# Fitting a nanobody to a DUF3830 protein

The surface covered by this nanobody belonged to a DUF3830 domain-containing protein from Pseudomonadota. It consisted mostly of loops: one offered polar side chains and backbone groups beside a phenylalanine, while others formed a hydrophobic patch rich in tryptophan and methionine.

Target sequence: MTRFITVKEEKSALTARFQLLDKEAPRHAEMLWRIAQQGGDHGAIHAMWTGPEISCPVVGDSLPQGAVLDLPPENATSFPDMGEIATVFAPKGTWKGAPDADFFDIGIFYGPGGRMLMPMGWIMGSVCARVVPEDLAALREGCGAIRRNGSCRLTFEATSRN

Starting nanobody: EVQLVESGGGLVQPGGSLTLSCAASGSTDDIFNMAWYRQAPGKKRELVAEINDEGRANYMDSVKGRFTISRDNAKNSVYLQMNSLRAEDTAVYYCAAVDRKRYLRAKFHWGQGTLVTVSS

Co-folded model of the target and the binder:
């Protein structure tokens, strides 16, 4: 069984399918899957430091009920590539100034030169999904439009294939 | 502490090949990523290739198809096979190892560098 999520954004007309990397990043892929199954939309911004990334944090009570909240890095990198979703899980209190809640950031990288260098230093993301090759051009174009707006609302749709 | 020892640099003609090697020792249990960087005179240090503990590799565009990164997790070693070398590949090549600090932070360790010169 192969699992996919479709990332959508209405204003930009973004629609791009990502294959979950269930073998390489099973816990991060499962969290992303459960967020997609939960439905609704999520606020996201174009990143200020990491390069060509749309950052979609899911925080505290917005995380799926009953989800496993022990998500150490899997398939990790500090240099996500074009077409990858790299996710970051940080438990409450991971750094000074952090939200008073657990958080799961969904980082959608749509171009070259992704670098997870934050003001606090280098961090790492878990590469847990990859854009279906046919959708890469749509991903780049849609995220380019989101970049011009600075922020957006994302939806995620879960599907599977035998 | 992590110690990195590079080897394999040297002088080579355009079109030639070299293999760089780097071995990590010390506190290596949390290394998740190993990489090669390079720095030419007057330029920024730039990522050439990286490989994580799952085998995911990434390359800068100018070396794709010419360079291959590989990793032996049992030996904590990383290799860079460089083929079809060009003058613009001339640089000091640095091995890097990245360890995790639990859920978020990444800490980089650097070798001393090995010089690669591509010249007629």
């Amino acid at each position: 069984m192969t699992r996919f999520i479709t990332v959508k954004e209405e204003k930009s007309a973004l629609t791009a399918r990502f294959q979950l990397l269930d073998k390489e990043a099973p816990r991060h892929a499962e969290m992303l899957w459960r967020i997609a199954q939960q439905g609704g939309d999520h606020g996201a911004i174009h990143a200020m430091w990491t390069g060509p990334e749309i950052s979609c944090p899911v925080v505290g009570d917005s995380l799926p009920q009953g989800a496993v909240l022990d998500l150490p890095p899997e398939n990790a990198t500090s240099f996500p590539d074009m077409g990858e979703i790299a996710t970051v899980f940080a438990p409450k209190g991971t750094w000074k100034g952090a939200p008073d809640a657990d958080f799961f950031d969904i980082g959608i990288f749509y171009g070259p030169g992704g670098r997870m260098l934050m003001p606090m230093g280098w961090i790492m993301g878990s590469v847990c999904a990859r854009v279906v090759p046919e959708d890469l051009a749509a991903l780049r174009e849609g995220c380019g439009a989101i970049r011009r707006n600075g922020s957006c609302r994302l939806t995620f749709e879960a599907t599977s294939r035998n | 502490e992590v110690q990195l020892v590079e080897s394999g640099g040297g002088l080579v003609q355009p079109g030639g090949s070299l293999t760089l090697s780097c071995a990590a020792s010390g506190s290596t249990d949390d290394i998740f990523n190993m990489a090669w960087y390079r720095q030419a005179p007057g330029k920024k240090r730039e990522l050439v290739a990286e490989i994580n503990d799952e085998g995911r590799a990434n390359y800068m565009d100018s070396v794709k198809g010419r360079f291959t990164i590989s990793r032996d997790n049992a030996k904590n070693s990383v290799y860079l096979q460089m083929n079809s070398l060009r003058a613009e590949d001339t640089a000091v090549y640095y091995c890097a190892a990245v360890d995790r600090k639990r859920y978020l932070r990444a800490k980089f360790h650097w070798g001393q560098g090995t010089l690669v010169t591509v010249s007629s």

All structures were predicted, and all changes in binding were computed from them rather than measured. Residues were numbered sequentially along each chain, without an antibody scheme. Each variant was made from the incumbent, the best design so far, and its substitutions were kept only if it improved on that design.

## The hydrophobic patch and the polar loop

The first variant carried methionine in place of Ala106, in the binding loop CDR3. The alanine had rested against target Trp122 and Ile123, its backbone hydrogen-bonded to that of Trp122. The substitution was predicted to leave the nanobody less able to bind. Methionine also reached target Met124, but the backbone bond disappeared and binder Phe108 lost contact with Trp122. The longer side chain probably prevented the two backbones from approaching closely.

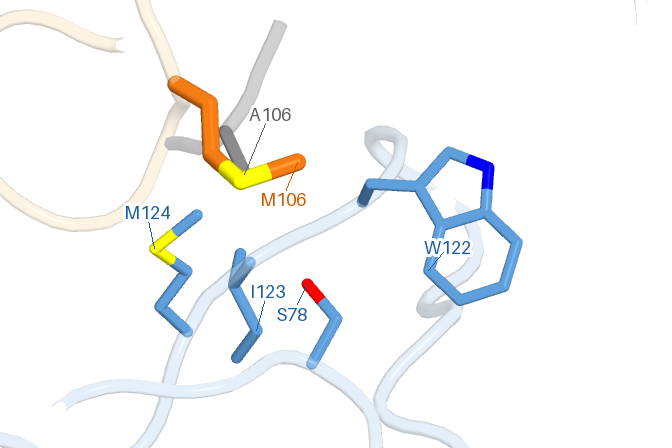
Methionine in place of Ala106 near target Trp122, Ile123 and Met124, with the old side chain gray, the new one orange and target residues blue. Throughout, dashed lines are the polar contacts of just the one model drawn; some don't hold up in repeat predictions, and the text doesn't count them.

In CDR2, isoleucine in place of Glu50 was combined with tyrosine in place of Arg56. Both original residues had hydrogen-bonded to target Thr77. Glu50 also lay against target Phe79, while Arg56 bonded to the Phe79 backbone, touched target Val127 and formed a salt bridge with target Glu84. With these substitutions introduced, predicted affinity fell sharply. The variant could not be placed reliably on the target. Loss of the polar network was a plausible cause, although neither substitution could be blamed alone.

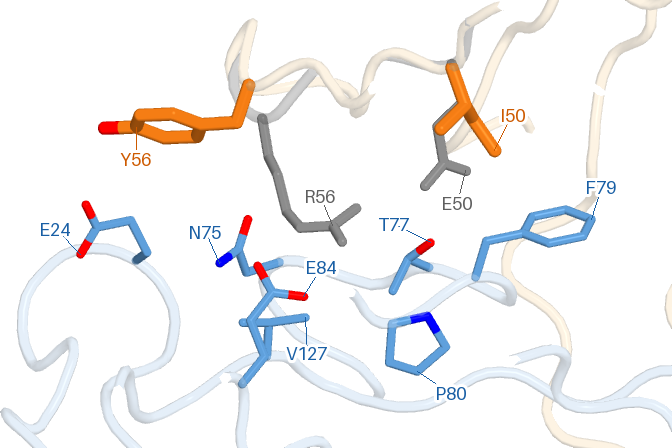
Isoleucine in place of Glu50 and tyrosine in place of Arg56, laid onto the earlier pose near target Thr77, Phe79 and Glu84.

Leucine in place of Phe32, in CDR1, came with phenylalanine in place of Leu104, in CDR3. Phe32 had touched target Ala76, Thr77 and Met124. Leu104 had met target Thr94, Trp95 and Ile123 and shared a backbone hydrogen bond with Met124. Computed affinity increased, and this variant became the incumbent. Phe104 retained the leucine's contacts and extended to target Val88, Ala90 and Met120, suggesting that the ring filled a hydrophobic pocket more completely. Leu32 settled against target Pro73, and binder Asn33 gained a bond to the Ala76 backbone, so either substitution might have contributed.

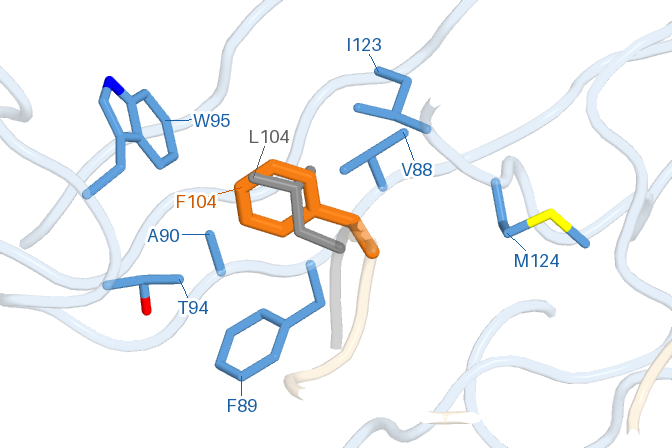
Phenylalanine in place of Leu104 among target Val88, Ala90, Thr94, Trp95 and Ile123.

Valine was then tried in place of Asn52, whose amide had hydrogen-bonded from CDR2 to target Asn75 and the backbone of target Ala76. This variant was expected to be far less able to bind. No dependable binding arrangement emerged. Valine is similar in size to asparagine, but its branched side chain cannot form hydrogen bonds, which suggested that the amide helped locate CDR2 on the polar loop.

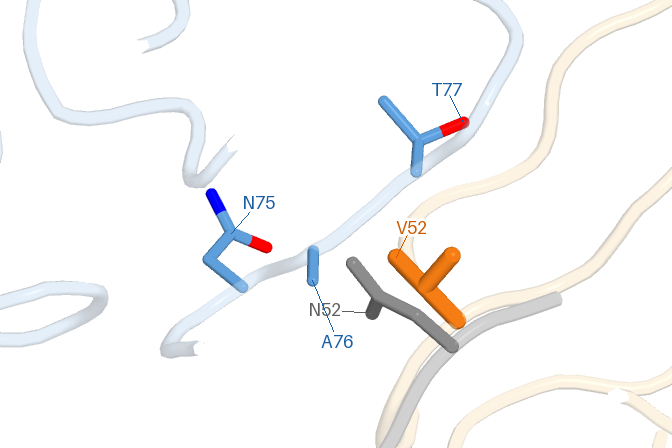
Valine in place of Asn52 beside target Asn75, Ala76 and Thr77.

## The pocket, its rim and the contact with target Phe79

Tryptophan in place of Tyr103 was paired with glycine in place of Ala106. Tyr103 had hydrogen-bonded to target Asp70 and lain against target Leu71, Pro72, Phe89 and Pro91. Ala106 had touched target Trp122 and Met124 and made its backbone bond to the former. With the pair introduced, modelled affinity fell steeply. Trp103 entered the pocket that binder Phe104 had filled and bonded to the Met124 backbone, while Gly106 hardly reached Trp122. CDR3 appeared to have slipped along the surface, perhaps through the larger ring, the more flexible backbone or both.

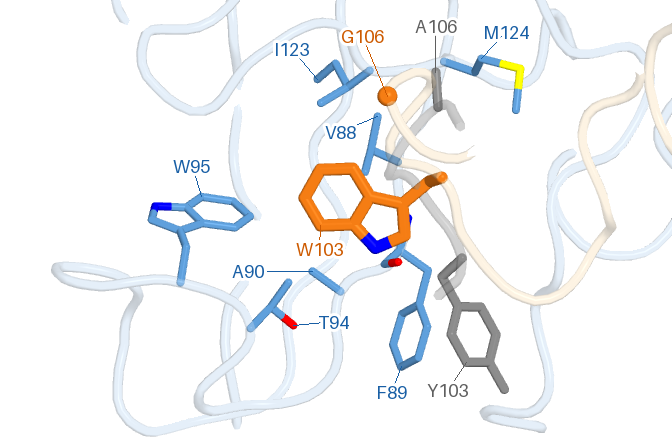
Tryptophan in place of Tyr103 and glycine in place of Ala106, with target Val88, Phe89, Trp95 and Met124.

Another variant had tyrosine in place of Glu50 and asparagine in place of Asp53. Glu50 had bonded to target Thr77 and touched target Phe79, whereas Asp53 had only grazed target Asn75. Predicted affinity decreased relative to the incumbent. Tyr50 lay against Thr77 and Phe79 and hydrogen-bonded to the backbone of target Ser78, while Asn53 made no lasting contact. These interactions did not readily explain the decline, although binder Val98 and Ala106 both lost contact with target Met124.

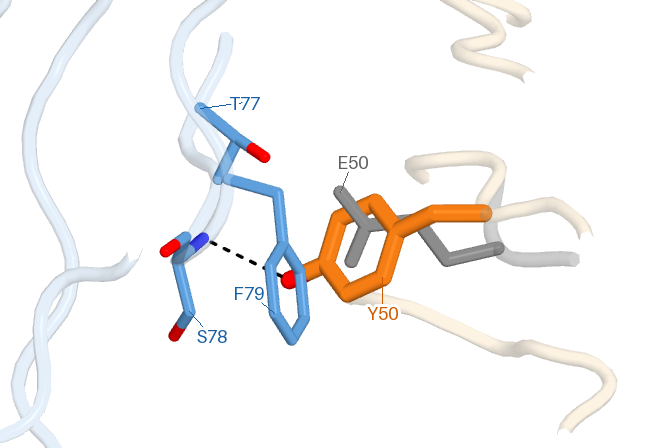
Tyrosine in place of Glu50 beside target Thr77, Ser78 and Phe79.

Tryptophan in place of Tyr103 was next combined with tyrosine in place of Phe104. Tyr103 had occupied the pocket's rim, bonded to target Asp70, and Phe104 had filled the interior. The variant was predicted to be less able to bind. Trp103 stayed on the rim but lacked the contacts with target Asp70 and Phe89. Tyr104 kept the backbone bond to target Met124 yet lost target Val88, Trp95, Met120 and Ile123. A hydroxyl group is costly to bury without a partner, which may have compounded the losses at the rim.

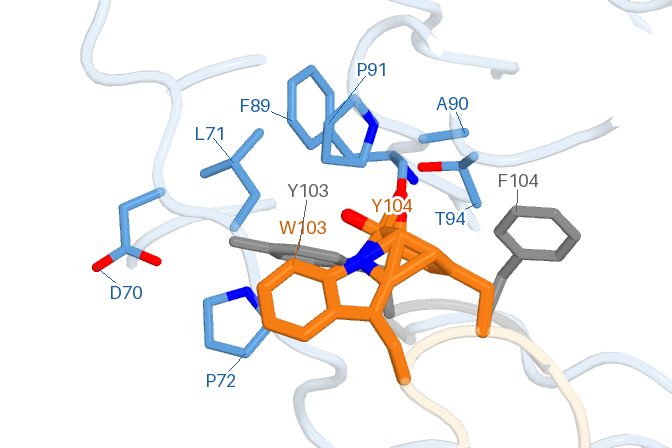
Tryptophan in place of Tyr103 and tyrosine in place of Phe104 near target Asp70, Pro72, Ala90, Pro91 and Thr94.

## CDR1 and CDR3 around target Met124

Isoleucine was introduced in place of Asn33, which had hydrogen-bonded to the backbone of target Ala76. With this substitution, predicted affinity rose, and the variant became the incumbent. Ile33 fitted against target Ala76, Thr77 and Met124, where the polar loop met the hydrophobic patch. Covering this junction was probably worth more than the lost hydrogen bond, since a polar group must give up bonds to water to make one at an interface.

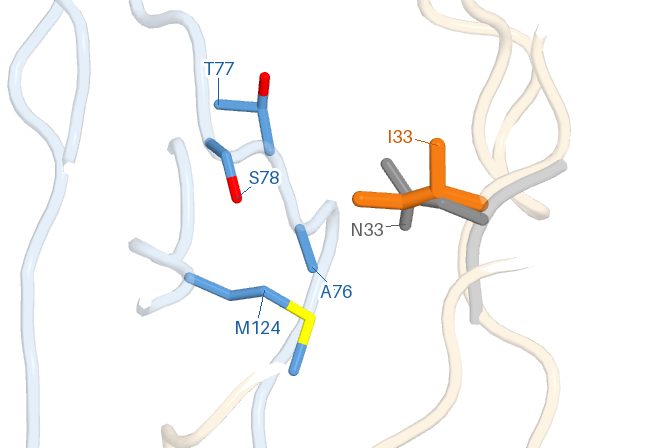
Isoleucine in place of Asn33 near target Ala76, Thr77, Ser78 and Met124.

Glycine in place of Ala106 was now examined alone. The alanine had still bonded to the backbone of target Trp122 and touched both that residue and target Met124. Computed affinity decreased greatly relative to the incumbent. Gly106 held no steady contact, even though glycine can make the same backbone bond. Together with the methionine result, this suggested that a methyl group supplied useful packing and backbone restraint without crowding the site.

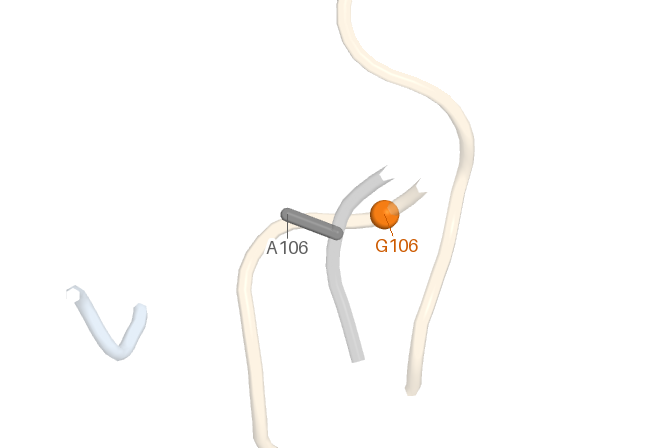
Glycine in place of Ala106, with the old binder laid onto the new pose and no target residue near enough to draw.

Tryptophan in place of Val98 accompanied isoleucine in place of Phe104. Val98 had only brushed target Met124, while Phe104 had filled the pocket and bonded to the Met124 backbone. The nanobody was predicted to be much less able to bind. Trp98 gained contact with target Ile123 and Met124, but Ile104 reached only target Ala90, Thr94 and Trp95 and lacked the backbone bond. An underfilled pocket was a likely cause, though the bulky tryptophan might also have displaced the loop.

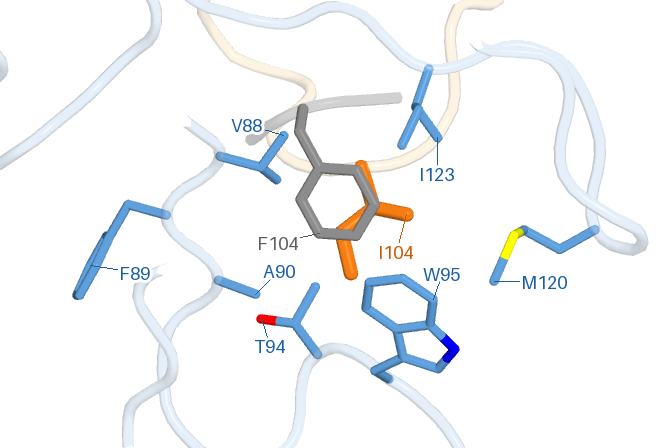
Isoleucine in place of Phe104 among target Val88, Ala90, Thr94, Trp95 and Met120.

## Charged and polar positions across the interface

Histidine was tried in place of Glu50, which in this incumbent had hydrogen-bonded to target Thr77. With histidine introduced, predicted affinity held roughly steady, and the incumbent was retained. His50 leaned on target Phe79 instead, and binder Asn58 gained a hydrogen bond to target Asp81. The glutamate's charge and its bond to Thr77 therefore seemed replaceable, at least when other contacts compensated.

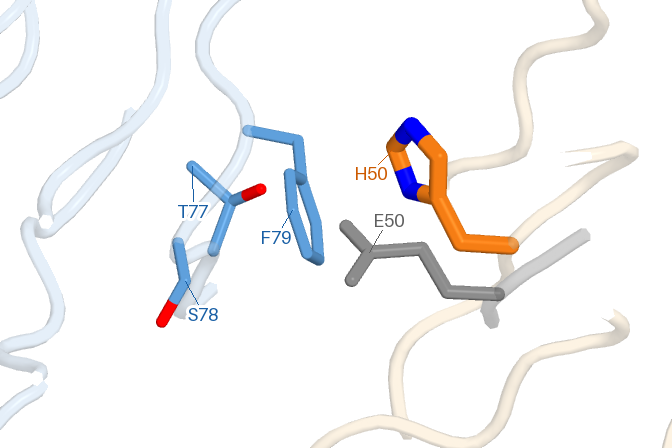
Histidine in place of Glu50 beside target Thr77, Ser78 and Phe79.

Tyrosine in place of Arg100 was combined with aspartate in place of Phe104. Arg100 had rested on target Pro73, and Phe104 had sat in the pocket. Modelled affinity dropped far below that of the incumbent. Tyr100 touched Pro73 and added target Met124, whereas Asp104 had no stable contact with the target. The cost of burying a carboxylate among nonpolar groups offered the simplest explanation, although the substitutions were not tested separately.

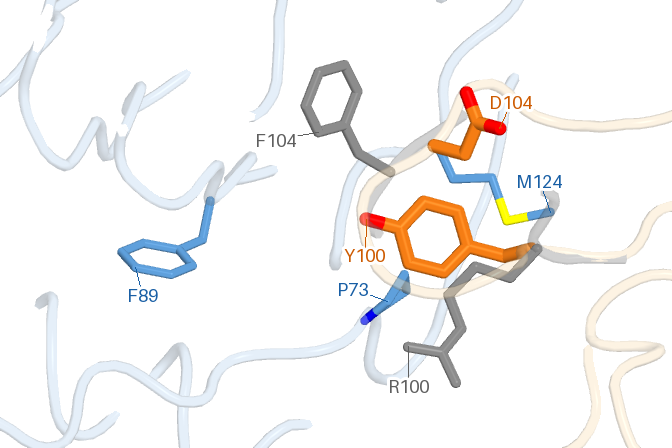
Tyrosine in place of Arg100 and aspartate in place of Phe104 near target Pro73, Phe89 and Met124, with the old binder laid onto the new pose.

Tyrosine in place of Asn58 came with alanine in place of Asp99. Asn58 had hydrogen-bonded to the backbone of target Phe79, and Asp99 had scarcely reached target Met124. This variant was expected to be better able to bind, and it became the incumbent. Tyr58 lay against target Phe79 and Asp81, binder Glu50 regained contact with Phe79, and Ala99 remained peripheral. Broader aromatic packing may have helped, but removal of the aspartate's charge could also have mattered.

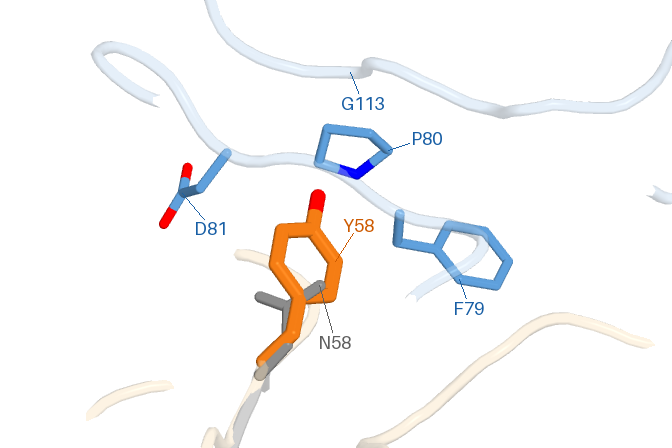
Tyrosine in place of Asn58 near target Phe79, Pro80, Asp81 and Gly113.

## The loops around target Asn75 and Pro91

Serine in place of Glu54 was paired with asparagine in place of Arg56. Glu54 had touched target Glu24 and Asn75, while Arg56 had linked target Thr77, Phe79, Glu84 and Val127. With both introduced, computed affinity fell a long way. Ser54 made only glancing contact, and Asn56 bonded only to Asn75. The shorter side chains apparently could not span the same surface, and neutral asparagine could not replace the salt bridge.

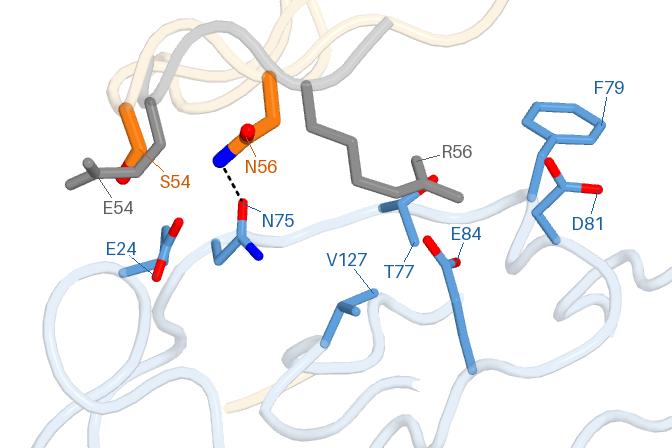
Serine in place of Glu54 and asparagine in place of Arg56 near target Glu24, Asn75, Thr77 and Glu84.

Histidine in place of Tyr103 accompanied glycine in place of Phe104. Tyr103 had by now come to rest on target Pro91 and Thr94, beside the pocket holding Phe104. Predicted affinity decreased sharply relative to the incumbent. The modelled complex was too uncertain for new contacts to be assigned. Emptying the pocket while shrinking the neighbouring ring presumably removed much of the hydrophobic surface offered by CDR3.

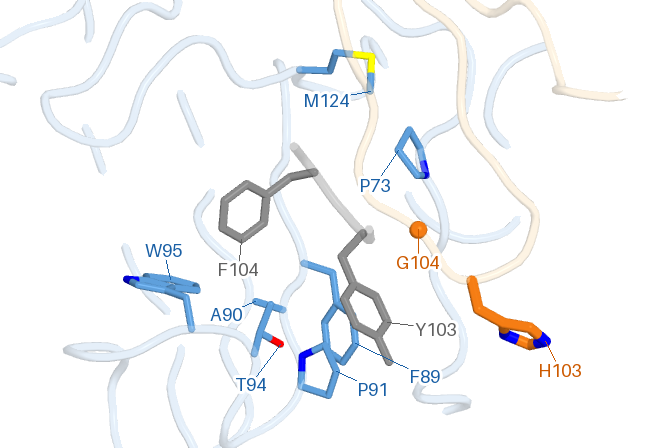
Histidine in place of Tyr103 and glycine in place of Phe104, laid onto the earlier pose near target Ala90, Pro91, Thr94 and Trp95.

Methionine in place of Leu32 was combined with histidine in place of Asn52. Leu32 had touched target Pro73 and Met124, and Asn52 had bonded to target Asn75 and Ala76. The variant was predicted to be far less able to bind. As with valine at position 52, no reliable placement was found. Histidine may have been unable to reproduce the amide's geometry, though an effect of methionine could not be excluded.

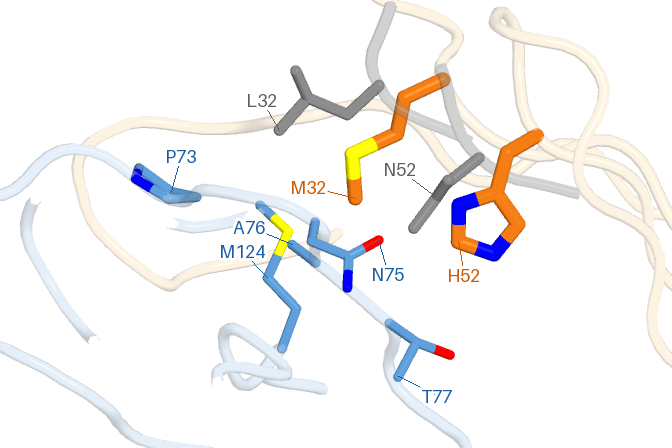
Methionine in place of Leu32 and histidine in place of Asn52 near target Pro73, Asn75, Ala76 and Met124.

## The whole interface

The best design carried Leu32, Ile33, Tyr58, Ala99 and Phe104 as its substitutions. Its interface was modelled with confidence, and it was predicted to bind far better than the starting nanobody.

Final nanobody: EVQLVESGGGLVQPGGSLTLSCAASGSTDDILIMAWYRQAPGKKRELVAEINDEGRAYYMDSVKGRFTISRDNAKNSVYLQMNSLRAEDTAVYYCAAVARKRYFRAKFHWGQGTLVTVSS

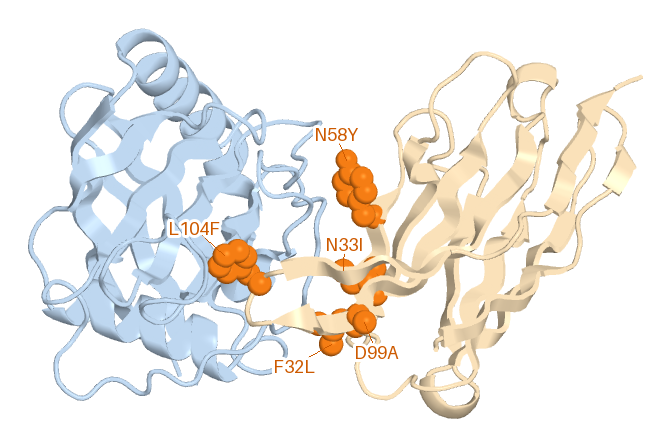
The final complex, with the target pale blue, the binder pale orange and side chains that differ from the start shown as orange spheres.

On the target's hydrophobic patch, the predictions favored phenylalanine at binder position 104, tyrosine beside it at 103 and alanine at 106, with the CDR3 backbone bonded to target Trp122 and Met124. Every variant that replaced Phe104 or Tyr103 fared worse, although each carried a second substitution. At position 106, both methionine and glycine were unfavorable on their own.

Along the polar loop, the predictions favored the small amide of binder Asn52 and the long, positive side chain of binder Arg56, while position 50 accepted glutamate or histidine. Nonpolar isoleucine suited position 33, and Leu32 and Tyr58 each belonged to a favorable pair. The changes to avoid, by these predictions, were those that left the pocket underfilled or put polar groups in it, crowded or loosened the CDR3 backbone, or stripped the hydrogen-bonding network from binder positions 52 and 56.